Nanobody replacements against the bacterial UPF0102 protein HP555_13930

The target was the bacterial UPF0102 protein HP555_13930.

Target sequence: MKRVLTTVDIGRQGEQLAITFLKRQGYRIVARNYRKSFGEVDIIAQQKNTLVFVEVKTRQSTRFGTPFEAVDCRKQRQLSRIAQDYLQSHDSADVSARFDVIAVRLDRDGGLVGIDHLQNAFECIE

Starting nanobody, numbered sequentially along the chain: EVQLLESGGGEVQPGGSLRLSCAASGFTFSDAIMSWYRQAPGKQREWVSYILPDGNTNYAESVKGRFTISRDNAKNTLYLQMSSLRAEDTAVYYCAKFEIPSGPPRYTKGYPVWGQGTLVTVKP

Backbone model:
């Protein structure tokens, strides 16, 4: 029987591909799967003096198209709080913060169909 | 200009082996996600395997344990070692590079780019 990828397997593959995509564009990976009691962020990366908090969305689809759905308000609040906590904890007074979304599209067998990266997907929410 | 030139295809008996090569130029090979795809007559192109710059690999379930992807960054060459070949493996095999072109400042889109392919025929 052919093994079907689970949601966890797809998520891990998507994050690995997103990290590779960011490194290829010159980002430095600061943390992955950064978790606090109030939420989690998939990737924290740095581009020059900007700290980038990245939400990775992974789907199995062969269709190219507009991949970005709005990050829902709950997730926006969660990511905003994580960014505020991270900046306070790491004495980052001269570092800008940014929230990005990466959509990774895989076919049903796990092949890479596309990656889309949207910078500044939303503004920080207090 | 990105160029991908596949070679090593041919006819083999069931259970046989072949090694495909893909000579690459026009980009920094060591930084690229590289893949193999295949297309059998009358079917859609399907993914076979990829290899990341850090050496991590992944395979379609239908080829796991039989095919091995590898890269030689010094020669800018991607390989696919195929063994235990079956009639179902008959296809044109394509080398692919995952392209990340320059785009609008806030939006970057990556997608695969394919070579011309090399034909593999596994006799019935």
């Amino acid at each position: 029987m052919k093994r079907v990828l689970t949601t966890v397997d797809i998520g891990r593959q998507g994050e690995q591909l997103a990290i590779t995509f960011l490194k290829r564009q010159g980002y430095r990976i600061v943390a992955r799967n950064y978790r606090k009691s109030f939420g989690e962020v998939d990737i924290i990366a740095q581009q020059k003096n900007t700290l980038v908090f990245v939400e990775v969305k992974t789907r199995q689809s062969t269709r190219f198209g507009t991949p970005f759905e709005a990050v829902d308000c709950r997730k926006q609040r969660q990511l905003s709080r994580i960014a505020q906590d991270y900046l306070q904890s790491h004495d980052s007074a001269d570092v800008s913060a940014r929230f990005d979304v990466i959509a990774v599209r895989l076919d049903r067998d796990g092949g890479l169909v596309g990656i889309d990266h949207l910078q500044n997907a939303f503004e920080c929410i207090e | 200009e990105v160029q991908l030139l596949e070679s090593g295809g041919g006819e083999v008996q069931p259970g046989g082996s072949l090694r495909l090569s893909c000579a690459a130029s026009g980009f920094t090979f060591s930084d690229a996600i590289m893949s193999w795809y295949r297309q059998a007559p009358g079917k859609q192109r399907e993914w076979v395997s990829y290899i990341l710059p850090d050496g991590n690999t992944n395979y379609a379930e239908s080829v796991k344990g039989r095919f091995t992807i590898s890269r030689d960054n010094a020669k800018n060459t991607l390989y696919l070692q195929m063994s235990s070949l079956r009639a179902e493996d008959t296809a044109v095999y394509y080398c692919a590079k995952f392209e990340i072109p320059s785009g609008p400042p806030r939006y970057t889109k990556g997608y695969p780019v394919w070579g011309q392919g090399t034909l593999v025929t596994v006799k019935p």

All structures and effects on binding described here were computed predictions, plausible guesses rather than measurements.

Step 1 changed the binder's D to F at position 31 in CDR1 and Y to W at position 111 in CDR3. Taken together, these replacements were predicted to loosen binding relative to the starting design, which remained the parent sequence. D31 had only grazed target R24, and Y111 target V113. The variant could not be placed reliably on the target, so the cause was unclear.

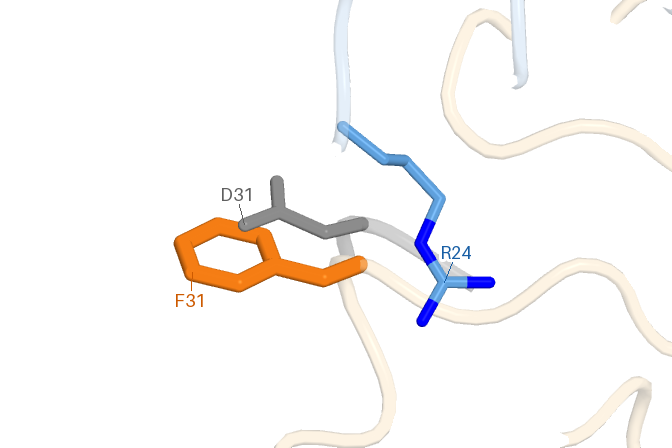
D to F at position 31 near target R24, with the old side chain gray, the new one orange and the target blue. These views use one predicted model apiece and draw its polar contacts as dashes; the text follows the consensus of the predictions, so the two can differ.

Step 2 changed F to Y at position 98 and P to R at position 105, both in CDR3. Basically, the pair pushed predicted binding sharply downward. F98 had nestled among target F21, L112, G114 and I115, while P105 merely brushed target Q119. No dependable complex emerged. A hydroxyl may have been costly in that greasy patch, although losing proline's stiffness could also have mattered.

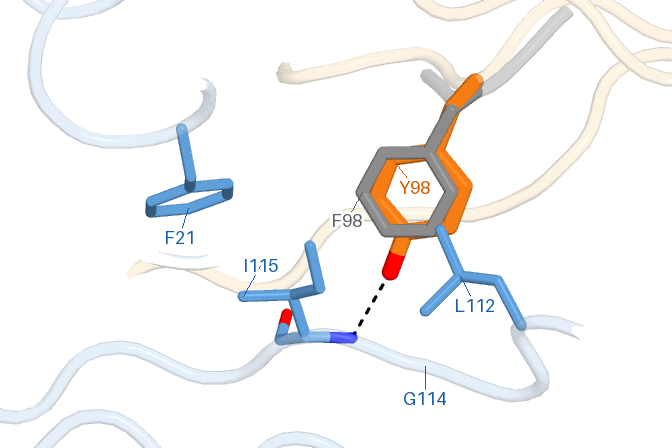
F to Y at position 98, with target F21, L112, G114 and I115.

Step 3 changed I to N at position 33 in CDR1. With this replacement, the complex was expected to be far less stable. Isoleucine had rested against target T20 and L112. The variant's placement was uncertain, but a polar amide probably made a poor substitute for that hydrophobic contact.

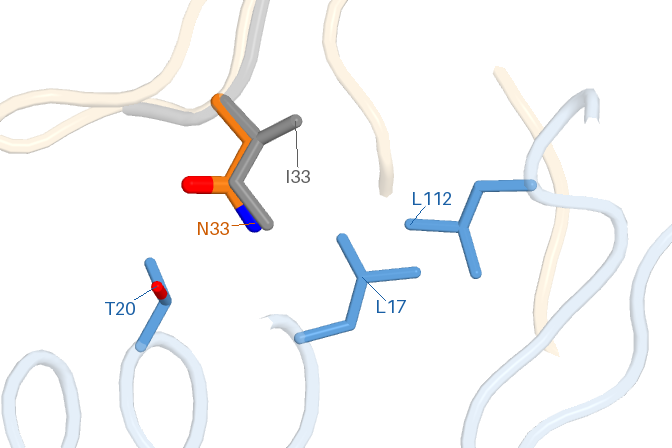
I to N at position 33, laid onto the parent's pose, with target L17, T20 and L112.

Step 4 changed T to G at position 108 in CDR3. The variant showed greatly reduced predicted binding. Threonine had leaned on target F21 and formed a backbone hydrogen bond with target H117, a strand residue. Glycine gave no trustworthy arrangement, perhaps because it removed the packing and made this backbone more flexible.

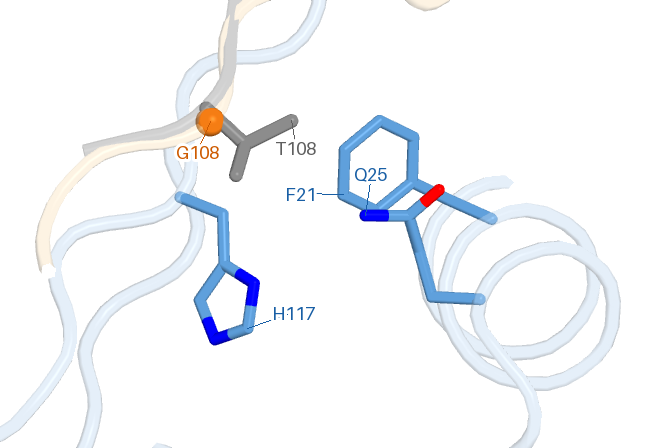
T to G at position 108, with target F21, Q25 and H117.

Step 5 changed R to K at position 106 in CDR3. Taken alone, this variant was predicted to bind about as tightly as the parent sequence, and it was not kept. Lysine lost arginine's side-chain hydrogen bonds to the backbone of target Q119 and N120, but met target L118 and preserved the backbone pairing with Q119. Arginine itself therefore seemed dispensable.

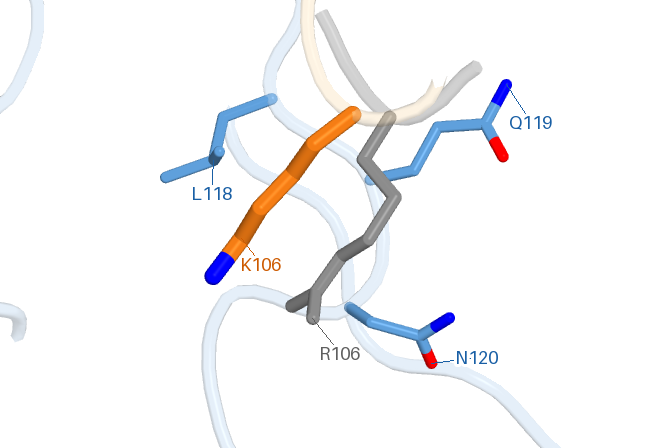
R to K at position 106, with target L118, Q119 and N120.

Step 6 changed D to E at position 31 in CDR1 and I to M at position 100 in CDR3. In essence, the pair moved predicted binding downward. I100 had lain against target F21, R24 and Q25 on a helix, while D31 hardly reached R24. Flexible methionine may have fitted less well than branched isoleucine, but no reliable complex was obtained and neither replacement was isolated.

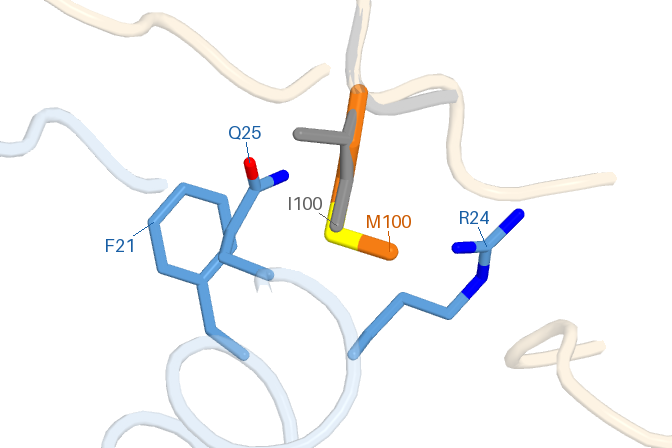
I to M at position 100, with target F21, R24 and Q25.

Step 7 changed P to M at position 112 in CDR3. Once the binder acquired it, the modelled complex was about as stable as before, and the parent sequence stayed. Proline had skimmed target F64, L112 and V113, whereas methionine settled against L112. Binder R106 also reached target L118, but binder K109 approached the similarly charged target R105, possibly offsetting the added packing.

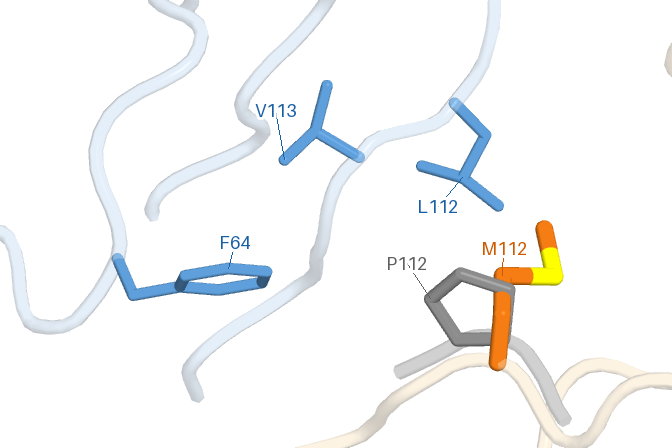
P to M at position 112, with target F64, L112 and V113.

Step 8 changed L to Y at position 52 in CDR2 and Y to W at position 107 in CDR3. The variant showed much weaker predicted binding. L52 had touched target Q16, and Y107 had lain against target D116 and hydrogen-bonded to it. Either larger side chain might have crowded the interface, though there was no convincing structure to confirm this.

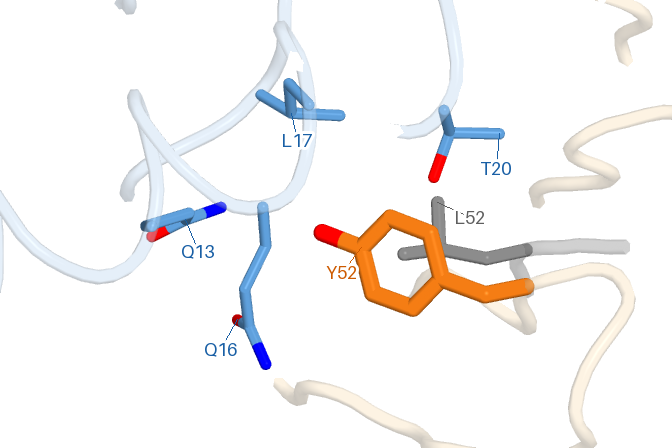
L to Y at position 52, with target Q13, Q16, L17 and T20.

Step 9 changed I to G at position 100 and Y to Q at position 111, both in CDR3. Taken together, they were predicted to leave binding about as tight, and neither was carried forward. Glycine gave up most of isoleucine's contact with the target helix, and position 111 stayed peripheral. Binder P101 now met target F21 and Q25, while binder T108 traded contact with F21 for a hydrogen bond to Q25. Neighbouring residues apparently compensated for the missing side chain.

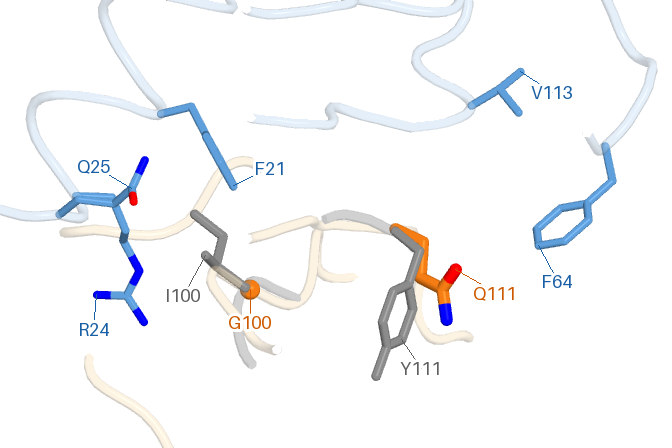
I to G at position 100 and Y to Q at position 111, with target F21, R24, Q25, F64 and V113.

Step 10 changed P to H at position 53 in CDR2. Basically, this drove predicted binding steeply downward. Proline had sat against target T20, and the histidine variant found no well-defined position on the target. A compact, rigid ring probably suited this close approach to the helix better than a larger, polar one.

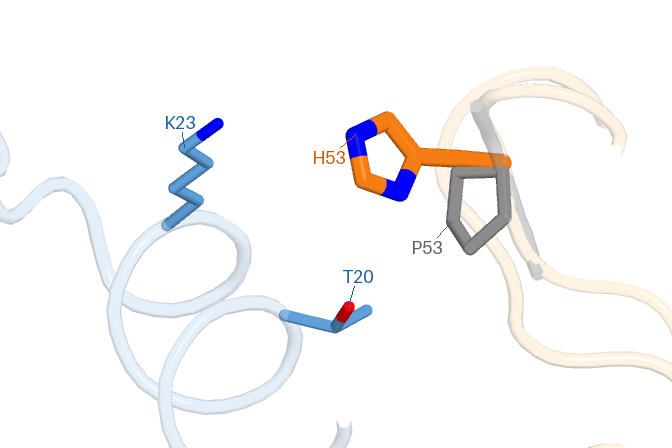
P to H at position 53, with target T20 and K23.

Step 11 changed Y to F at position 107 in CDR3. With phenylalanine in place, the complex was expected to be about as stable, so tyrosine stayed. Removing the hydroxyl cost the hydrogen bond to target D116, but the ring still contacted D116 and reached target L118, while binder K109 moved against D116. The hydroxyl thus appeared optional.

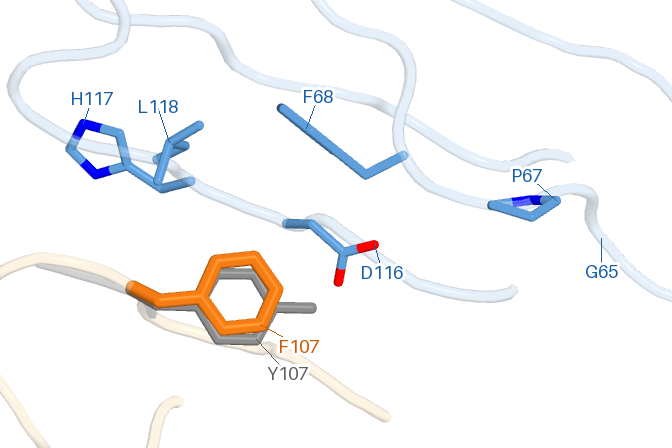
Y to F at position 107, with target residues including F68, D116 and L118.

Step 12 changed R to Y at position 106 and K to H at position 109, both in CDR3. The variant showed improved predicted binding and became the parent sequence. Y106 retained only the backbone pairing with target Q119. K109 had scarcely engaged target R105, I115 and D116, whereas H109 packed against D116 and hydrogen-bonded to it. Binder T108 also gained a hydrogen bond to target Q25. A largely neutral histidine plausibly suited a site flanked by opposite charges, but neither replacement could be credited alone.

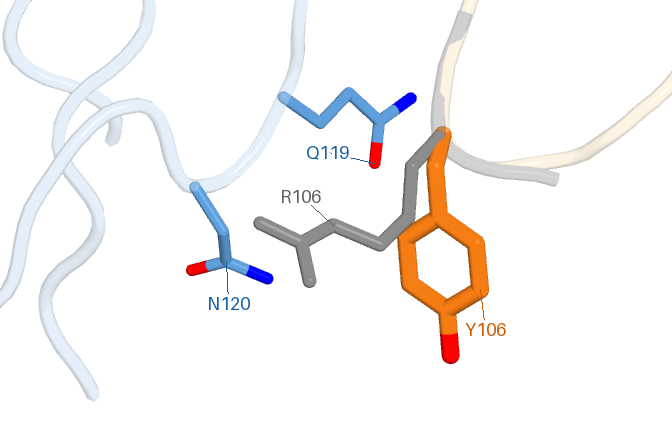
R to Y at position 106, with target Q119 and N120.

Step 13 changed Y to G at position 106 and H to D at position 109. Put simply, the pair sent predicted binding far below that of the new parent sequence. G106 lost the backbone pairing with target Q119. The new aspartate formed a salt bridge with target R105, but sat close to the negative target D116. Binder P105 also lost its hydrogen bond to Q119, and binder T108 let go of target F21 and Q25. Repulsion, a looser loop or both seemingly outweighed the salt bridge.

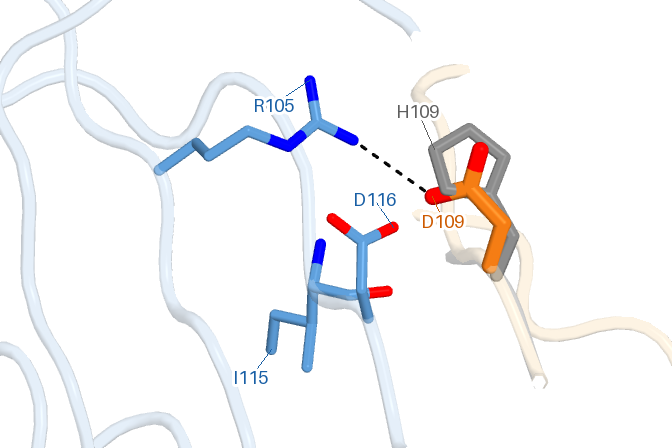
H to D at position 109, with target R105, I115 and D116.

Step 14 changed L to M at position 52 in CDR2. With this replacement, the modelled complex was far less stable. Leucine had contacted target Q16, and methionine reached both Q16 and L17. The contacts did not explain the loss, a reminder that touching more of a target need not help.

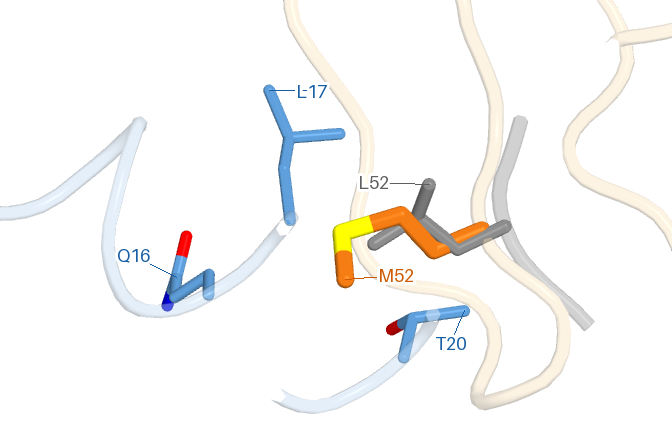
L to M at position 52, with target Q16, L17 and T20.

Step 15 changed G to L at position 110 in CDR3. The variant showed reduced predicted binding. Leucine kept glycine's backbone hydrogen bond with target I115 and added packing against target F21 and I115. However, binder F98 lost contact with target G114 and I115, and binder I100 with target R24. The added bulk probably displaced well-seated neighbours.

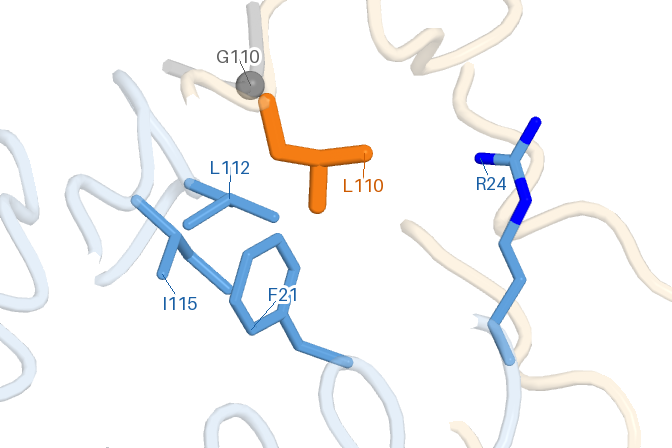
G to L at position 110, with target F21, R24, L112 and I115.

Step 16 changed P to W at position 112 in CDR3. Taken alone, this variant was predicted to bind more tightly than the parent sequence, which it replaced. Proline had only brushed target L112 and V113. Tryptophan lay against L112 and hydrogen-bonded to its backbone. The indole's broad surface and NH donor likely worked together, since methionine had offered packing alone without a clear gain in the earlier parent.

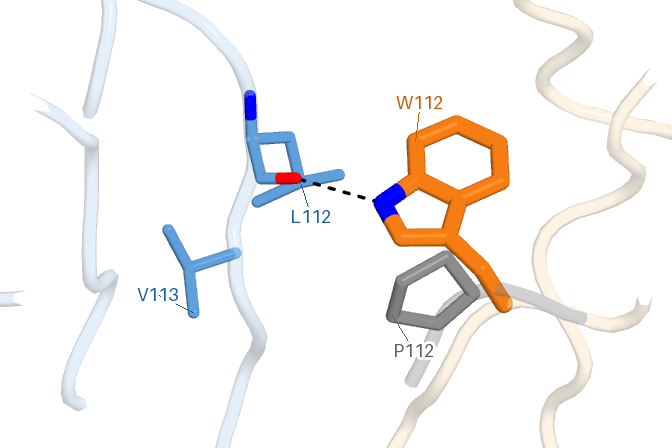
P to W at position 112, with target L112 and V113.

Step 17 changed W to Y at position 112. With tyrosine there, the complex was expected to be less stable, so tryptophan stayed. Tyrosine preserved the hydrogen bond to the backbone of target L112 but lost the packing against it. Binder I33 gained contact with that leucine, apparently without making up the difference.

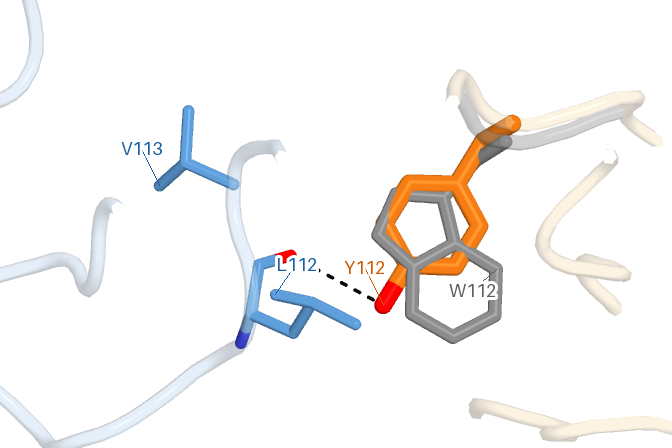
W to Y at position 112, with target L112 and V113.

The best design came from step 16 and carried R to Y at position 106, K to H at position 109 and P to W at position 112. Its predicted binding was far better than the starting design's, with moderate confidence in the modelled interface.

Final sequence: EVQLLESGGGEVQPGGSLRLSCAASGFTFSDAIMSWYRQAPGKQREWVSYILPDGNTNYAESVKGRFTISRDNAKNTLYLQMSSLRAEDTAVYYCAKFEIPSGPPYYTHGYWVWGQGTLVTVKP

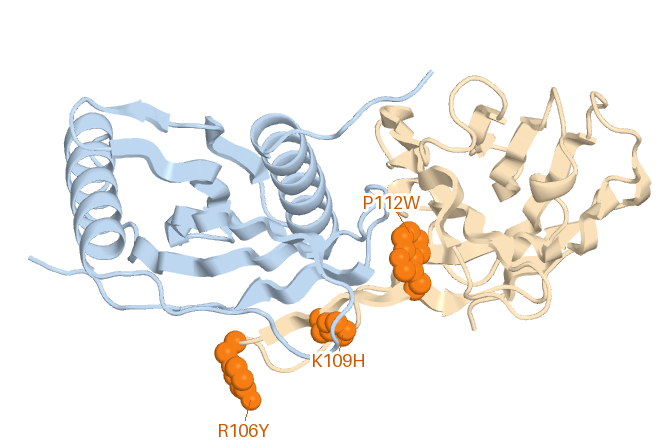
The whole final complex, with the target pale blue, the binder pale orange and the side chains that differ from the start as orange spheres.

Overall, the predictions favored a CDR3 whose backbone at positions 106, 108 and 110 paired with target Q119, H117 and I115. Along that stretch they favored tyrosine at 106 together with histidine at 109 facing target D116, tyrosine or phenylalanine at 107, threonine at 108 and glycine at 110. At 112 they preferred tryptophan, which both packed against target L112 and hydrogen-bonded to it.

Against the target helix, they favored keeping the binder's nonpolar I33, L52 and P53, with F98 spanning target F21 and the neighbouring strand. Binder Y37, W47 and Y50 also made contacts but went untested. They disfavored polar replacements at 33 and 53, methionine at 52, glycine at 108 and bulk at 110. Tyrosine at 98, glycine at 106 and a negative charge at 109 also looked worth avoiding, although each was seen only alongside another replacement.